# Mutating a nanobody against a DUF3303 protein

Target, a DUF3303 domain-containing protein from Candidatus Thorarchaeota: MKYIMFWEYDFEDHARVIAKLKQFRESIKKEPEKFPKFISKNYAMLEGPRGFQLLETENEDHLANFVLHYQPEVSFDFQPIMEVKKSLELMDRMKK

Starting nanobody: DVQLVESGGGLVQPGGSLRLSCAASGRIFSSDLMGWFRQAPGKEREFIGAILWGSGKEYYALSEKGRFTISRDNSKNTLYLQMNSLRPEDTAVYYCAAVNLYSSGRVNRWYWGQGTLVTVSS

Backbone model:
Amino acid sequence: MKYIMFWEYDFEDHARVIAKLKQFRESIKKEPEKFPKFISKNYAMLEGPRGFQLLETENEDHLANFVLHYQPEVSFDFQPIMEVKKSLELMDRMKK
Amino acid sequence: DVQLVESGGGLVQPGGSLRLSCAASGRIFSSDLMGWFRQAPGKEREFIGAILWGSGKEYYALSEKGRFTISRDNSKNTLYLQMNSLRPEDTAVYYCAAVNLYSSGRVNRWYWGQGTLVTVSS
């Protein structure tokens, strides 16, 4: 399953979030199997701190580990997504 | 709205054991992460562990040394924390908290109970 992941945190938590980002970089090197596959760059909104990144996983455990790494400062929203071509194919199958 | 209410805190001697409970007053979804945090005086809030409600998979902080065990009872909508071999440094306010992995268009914030005080003292 592919997801768009939105993230945000309050400015007052910035230093703690940056520290967790540095720790995450080490964690994914040591235990890449615990986390989803990141399939896009991470983009920050110009008005922040908030942004999004695309990811892929078939294992809900990967999402849980990611959320728990950044707790509680960073809030997430994982929305399932699909390519438009696949969405149109699904809509055609639902036609009666 | 889901409300979380912790209970079971109190005074316990070093080496003792204590079981905390967190009762949820609303619906808990299979995709909820529900867990325990603590905050000692003068320290930042610390993650202890969590359960992914549907699967029952348990997650513990890297610093956790196996003295604490998280469990749940689906029929009672209750999360537990079993604490063994307690030490004075375990003195803190213990919080239950939950977050859903999936949302309806806004980022999911953790929601928190009011906390229960655990004091480990001789």

The site on the target includes a helical face running from Glu60 to Leu68, a loop carrying Gln71 and Pro72, and strands spanning Tyr3 to Glu8 and Ser75 to Pro80. Numbering is sequential along each chain, not by an antibody scheme.

All structures and binding effects here are computed predictions, not experimental measurements. Each nanobody mutant is compared with the baseline, the best design so far.

## K57H

Problem: Lys57 in CDR2 forms a salt bridge with target Asp61. What does histidine do here?

Solution: Predicted binding is about the same, so the baseline stays. His57 hydrogen-bonds to Asp61, apparently an adequate substitute for the charge pair.

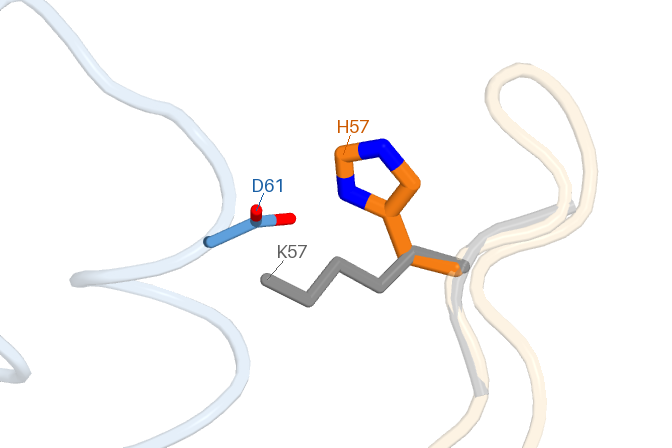
K57H beside Asp61, with the old side chain gray, the new one orange and target residues blue. Here and below, any dashes link polar atoms that lie close in one sampled model; only those that persist from model to model count as bonds in the text.

## V107P

Problem: Val107 in CDR3 rests against target Phe6, Trp7, Glu8, Ser75 and Phe76. How does proline fare?

Solution: V107P is predicted to improve binding and joins the baseline. Pro107 trades target Trp7 for Asp77, while binder Leu101 reaches target Ala64 and binder Asn108 gains a backbone hydrogen bond to target Ser75. Proline's ring may preshape the loop to fit the strands.

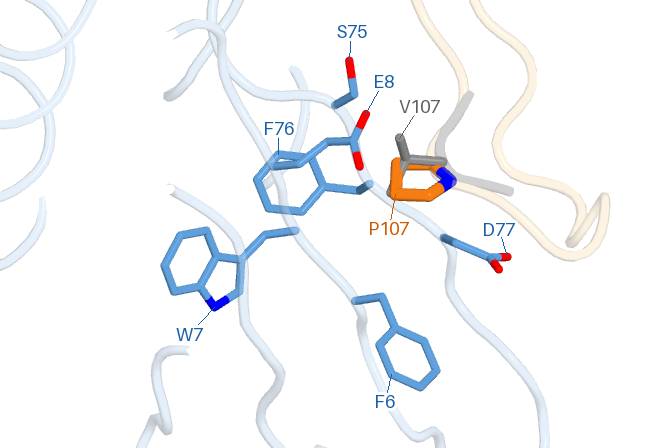
V107P with target Phe6, Trp7, Glu8 and Ser75 to Asp77.

## Y102F

Problem: In this baseline, Tyr102 in CDR3 has no consistent target contact. Does removing its hydroxyl matter?

Solution: Expected binding hardly changes, and tyrosine stays. Phe102 meets target Tyr3, Glu60, Leu63 and Phe78, so the contacts leave the tie unexplained.

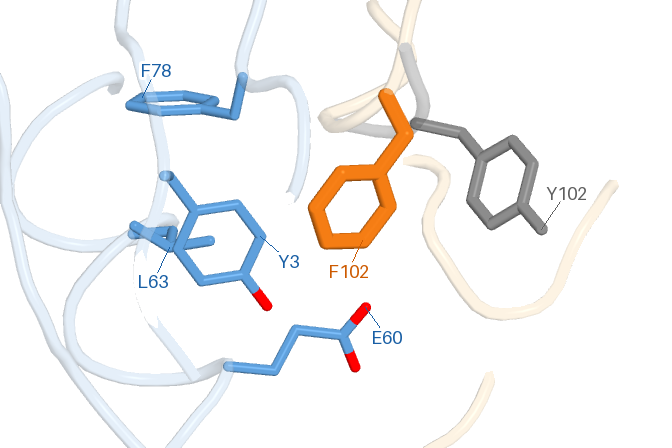
Y102F with target Tyr3, Glu60, Leu63 and Phe78.

## N108S

Problem: Asn108 in CDR3 hydrogen-bonds through its backbone to target Ser75 and Phe76. What happens with serine?

Solution: The mutant is a comparable predicted binder and is not adopted. Both bonds persist, probably because neither needs the asparagine side chain.

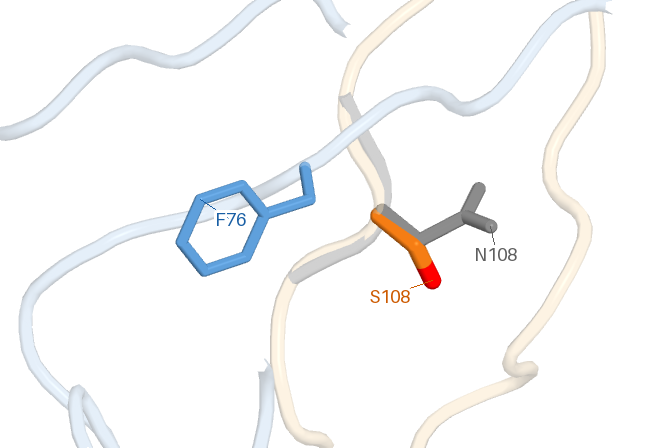
N108S with target Phe76.

## Y59V

Problem: Tyr59 in CDR2 hydrogen-bonds to target Asp61 and covers Asp61, Ala64, Asn65 and Leu68. How does valine compare?

Solution: Y59V is predicted to impair binding and is dropped. Val59 reaches only Leu68. CDR3 contacts shift too, but the likely cost is the lost hydrogen bond and helix coverage.

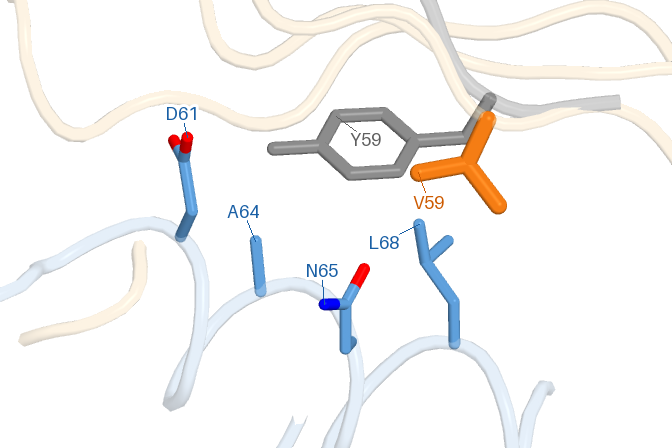
Y59V with target Asp61, Ala64, Asn65 and Leu68.

## L101Y

Problem: Leu101 in CDR3 touches target Glu60, Leu63, Ala64 and Val67. What does tyrosine change?

Solution: The mutant is expected to be a much stronger binder and becomes the baseline. Tyr101 lies against target Val67, Phe76 and Phe78. Binder residues 101 and 103 both pair backbones with Phe78, and binder Tyr102 hydrogen-bonds to target Tyr3, though binder Asn108 loses its bond to Phe76. Aromatic packing probably seats the loop along the strand.

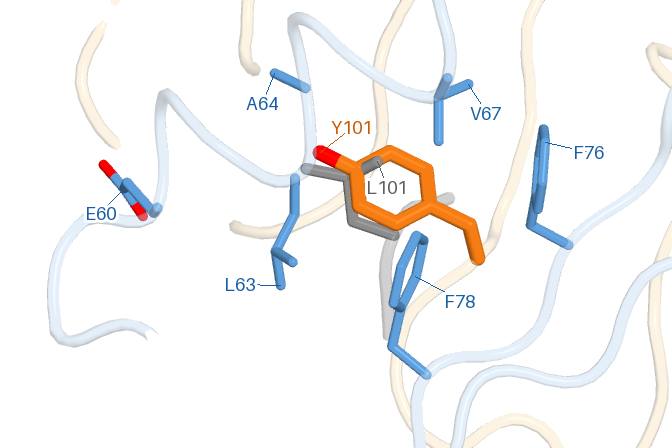
L101Y with target Glu60, Leu63, Ala64, Val67, Phe76 and Phe78.

## A50R

Problem: Ala50 in CDR2 just grazes target Leu68. What follows from placing arginine there?

Solution: A50R is a far poorer predicted binder and is discarded. No reliable bound arrangement emerges; plausibly, a long, charged side chain cannot fit beside the hydrophobic Leu68.

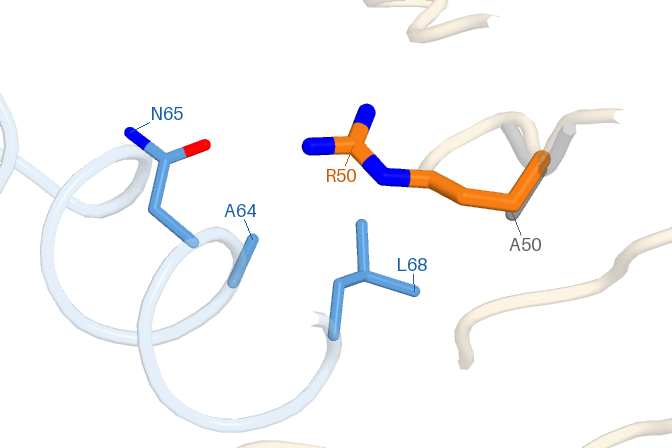
A50R laid onto the baseline's pose, with target Ala64, Asn65 and Leu68.

## G105D

Problem: Gly105 in CDR3 makes a backbone hydrogen bond to target Asp77. How does aspartate fare?

Solution: It is predicted to impair binding severely, so glycine stays. The complex cannot be modelled with confidence. Repulsion from Asp77 and loss of glycine's backbone freedom are both possible causes.

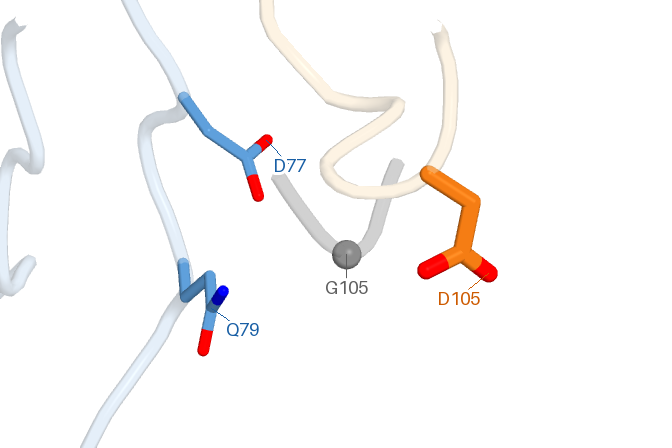
G105D laid onto the baseline's pose, with target Asp77 and Gln79.

## Y101W

Problem: Binder Tyr101 contacts target Val67, Phe76 and Phe78. What does a larger aromatic do?

Solution: The mutant is expected to be a much weaker binder and is set aside. Trp101 keeps the Phe78 backbone bond and adds target Glu60, Leu63 and Ala64, but leaves Phe76. Binder Tyr102 also loses its bond to target Tyr3, suggesting that the bulkier ring shifts the loop.

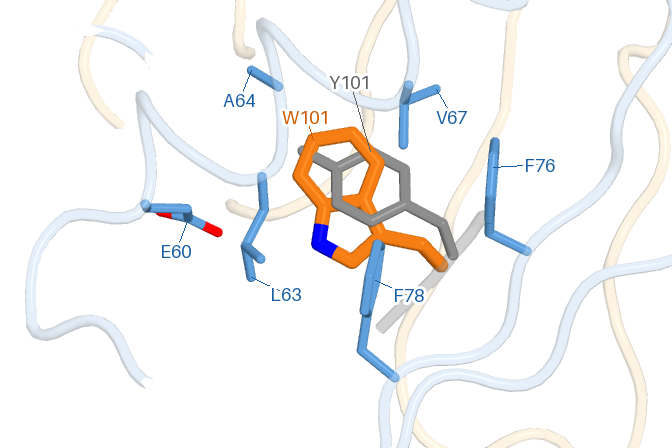
Y101W with target Glu60, Leu63, Ala64, Val67, Phe76 and Phe78.

## S104G

Problem: Ser104 in CDR3 hydrogen-bonds to target Asp77 through both backbone and side chain. What happens with glycine?

Solution: S104G is predicted to impair binding greatly and is dropped. Only the backbone bond survives, and binder Tyr102 and Ser103 lose their bonds to target Tyr3 and Phe78, respectively. The serine hydroxyl probably anchors the loop.

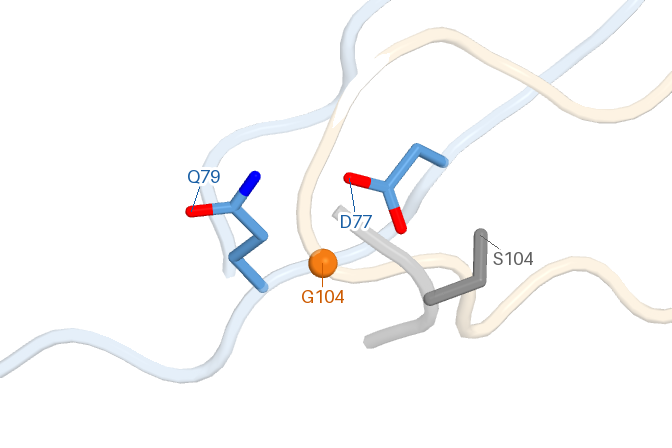
S104G with target Asp77 and Gln79.

## S104Y

Problem: Tyrosine also carries a hydroxyl. How does it compare with binder Ser104 beside target Asp77?

Solution: This is a far poorer predicted binder, so serine remains. Tyr104 finds no lasting contact, and binder Tyr101 leaves target Phe76. The ring likely holds its hydroxyl too far out to serve Asp77.

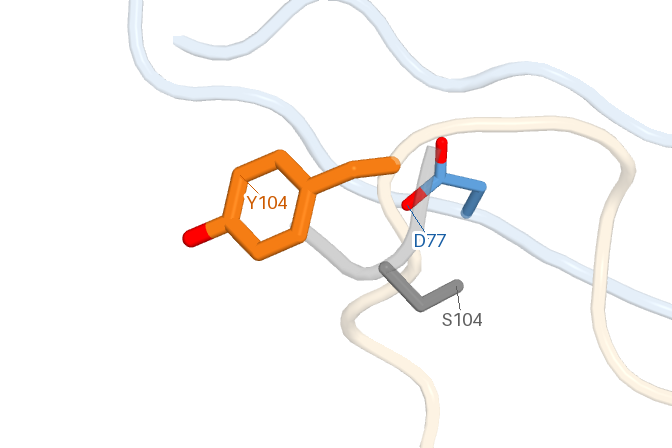
S104Y with target Asp77.

## P107Y

Problem: Binder Pro107 now sits against target Phe6, Trp7, Glu8 and Ser75 to Asp77. What does tyrosine do there?

Solution: A much weaker binder is expected, and proline stays. Tyr107 does not settle on the target, and binder Ser103 and Gly105 lose backbone bonds to Asp77. The ring may be too bulky for this spot.

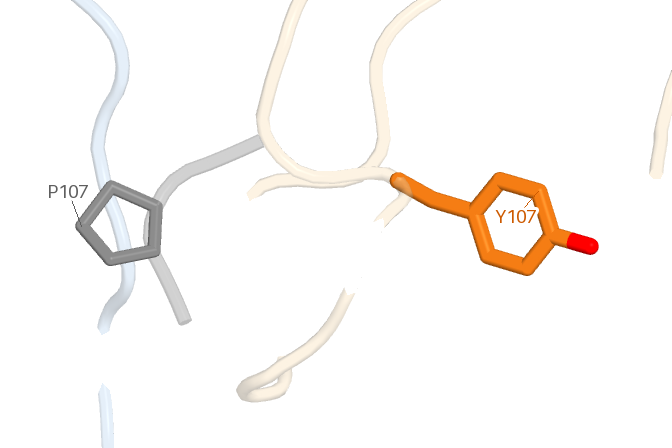
P107Y, with the baseline binder laid onto the mutant's pose.

## P107D

Problem: What if aspartate replaces binder Pro107 against the same strands?

Solution: P107D is predicted to impair binding sharply and is discarded. Asp107 holds no stable contact, and binder Ser103 loses its backbone pairing with target Phe78. Target Glu8 and Asp77 may repel the new charge.

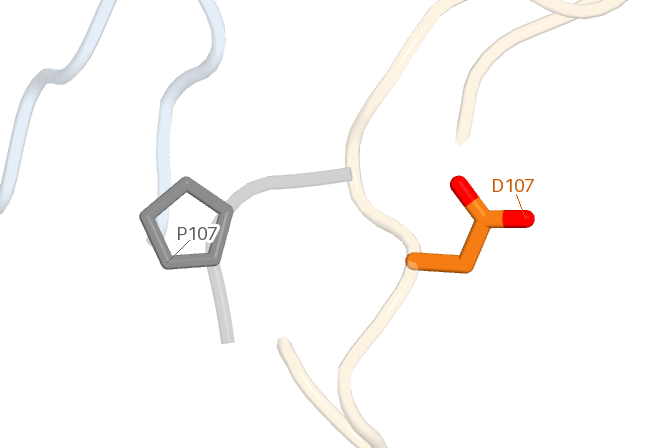
P107D, with the baseline binder laid onto the mutant's pose.

## Y101I

Problem: Binder Tyr101 faces hydrophobic target residues Val67, Phe76 and Phe78. How does isoleucine fare?

Solution: The mutant is a far poorer predicted binder and is not kept. Ile101 touches only target Glu60, and binder Ser103 and Ser104 lose backbone bonds to target Asp77. A short, branched side chain apparently cannot reach the phenylalanines.

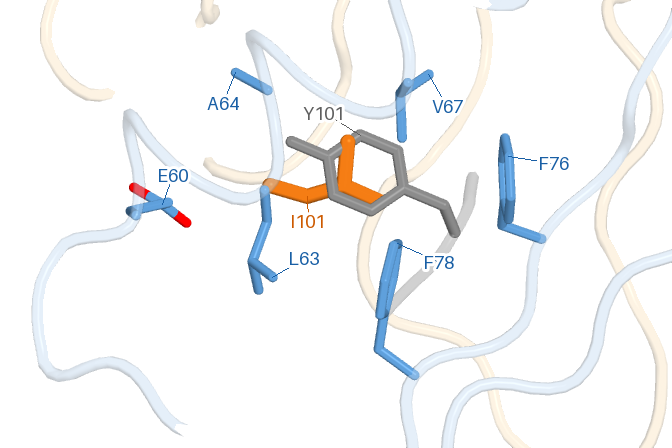
Y101I with target Glu60, Leu63, Ala64, Val67, Phe76 and Phe78.

## S55I

Problem: Ser55 in CDR2 only brushes target Glu60. What does isoleucine change?

Solution: Predicted binding stays level, and the baseline stands. Ile55 makes equally slight contact, suggesting a peripheral position.

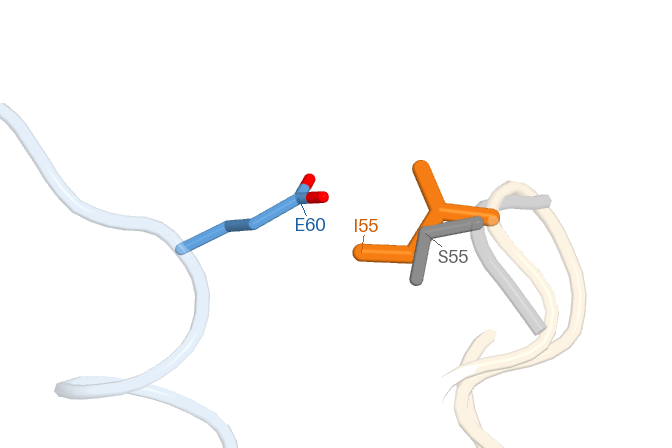
S55I with target Glu60.

## P107M

Problem: Binder Pro107 spans target Phe6 to Glu8 and Ser75 to Asp77. How does flexible methionine compare?

Solution: P107M is expected to be a much weaker binder and is dropped. Met107 touches the same residues, but binder Tyr101 loses target Val67, Phe76 and its Phe78 backbone bond. Proline's value therefore seems to lie in shaping the loop.

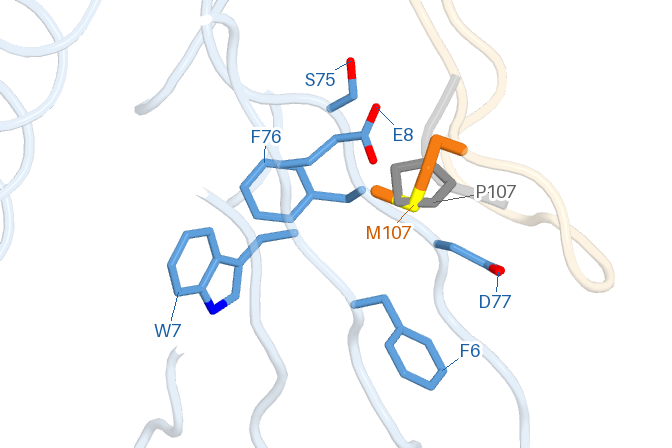
P107M with target Phe6, Trp7, Glu8 and Ser75 to Asp77.

## Y59W

Problem: Binder Tyr59 now hydrogen-bonds to target Asp61 and lies on Ala64 and Leu68. What happens with tryptophan?

Solution: Expected binding is similar, so tyrosine stays. Trp59 keeps the packing and bonds to target Asn65 instead, while binder Tyr102 loses its bond to target Tyr3. Either aromatic appears to cover the helix adequately.

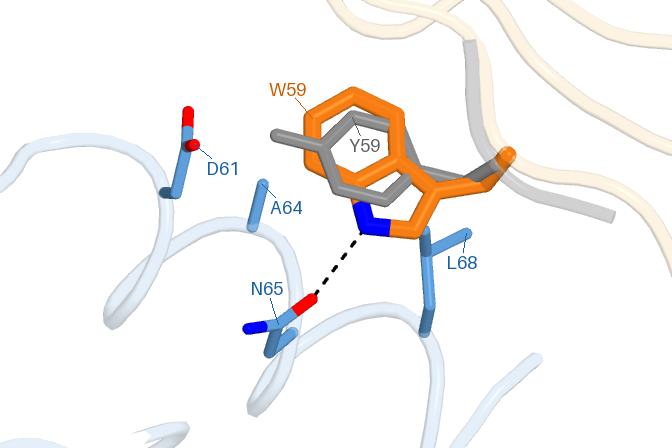
Y59W with target Asp61, Ala64, Asn65 and Leu68.

## Y101D

Problem: What does aspartate do in place of binder Tyr101, beside target Val67, Phe76 and Phe78?

Solution: It is predicted to impair binding severely and is discarded. The nanobody's placement is uncertain, but burying a charge in this hydrophobic patch is probably costly.

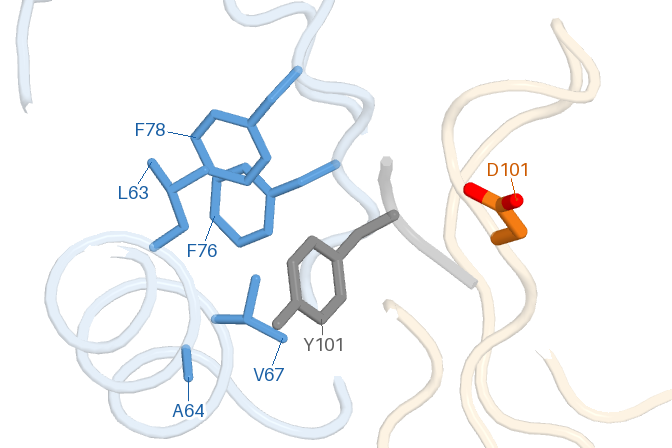
Y101D laid onto the baseline's pose, with target Leu63, Ala64, Val67, Phe76 and Phe78.

## N108H

Problem: Binder Asn108 retains a backbone hydrogen bond to target Ser75. How does histidine fare?

Solution: Predicted binding is essentially unchanged, and asparagine stays. His108 keeps the bond, again suggesting that the side chain matters little.

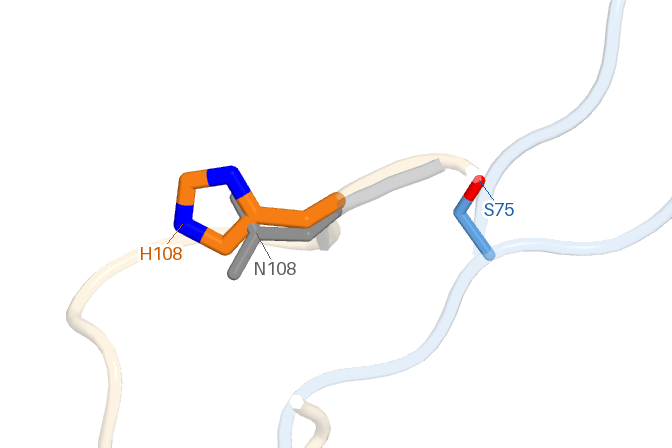
N108H with target Ser75.

## The final design

The best design carries V107P and L101Y. It is a far better predicted binder than the starting nanobody, with a confidently modelled interface.

Final nanobody: DVQLVESGGGLVQPGGSLRLSCAASGRIFSSDLMGWFRQAPGKEREFIGAILWGSGKEYYALSEKGRFTISRDNSKNTLYLQMNSLRPEDTAVYYCAAVNYYSSGRPNRWYWGQGTLVTVSS

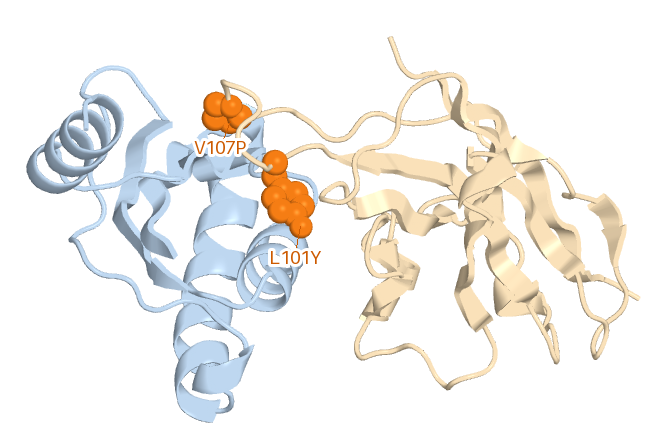
The final complex, with the target pale blue, the binder pale orange and the mutated side chains as orange spheres.

## What this target wants

The predictions favor a CDR3 held closely along the target strand from Ser75 to Phe78. On the binder, that means tyrosine at 101 against the phenylalanines, serine at 104 and glycine at 105 bonding to target Asp77, and proline at 107, probably to set the loop's shape.

On the target helix, they favor a hydrogen-bonding aromatic at binder position 59 and alanine over arginine at 50. Binder Leu33, Phe37, Phe47, Trp110 and Trp112 cover the helix and adjoining loop, though none is tested here. Binder positions 55, 57, 102 and 108 tolerate the mutations tried.

The predictions argue against aspartate at binder positions 101, 105 and 107, added bulk at 104 and 107, and a small side chain at 59. Hydrophobic contact alone appears insufficient: binder Trp101 and Met107 both touch the target widely, yet both are predicted to impair binding greatly.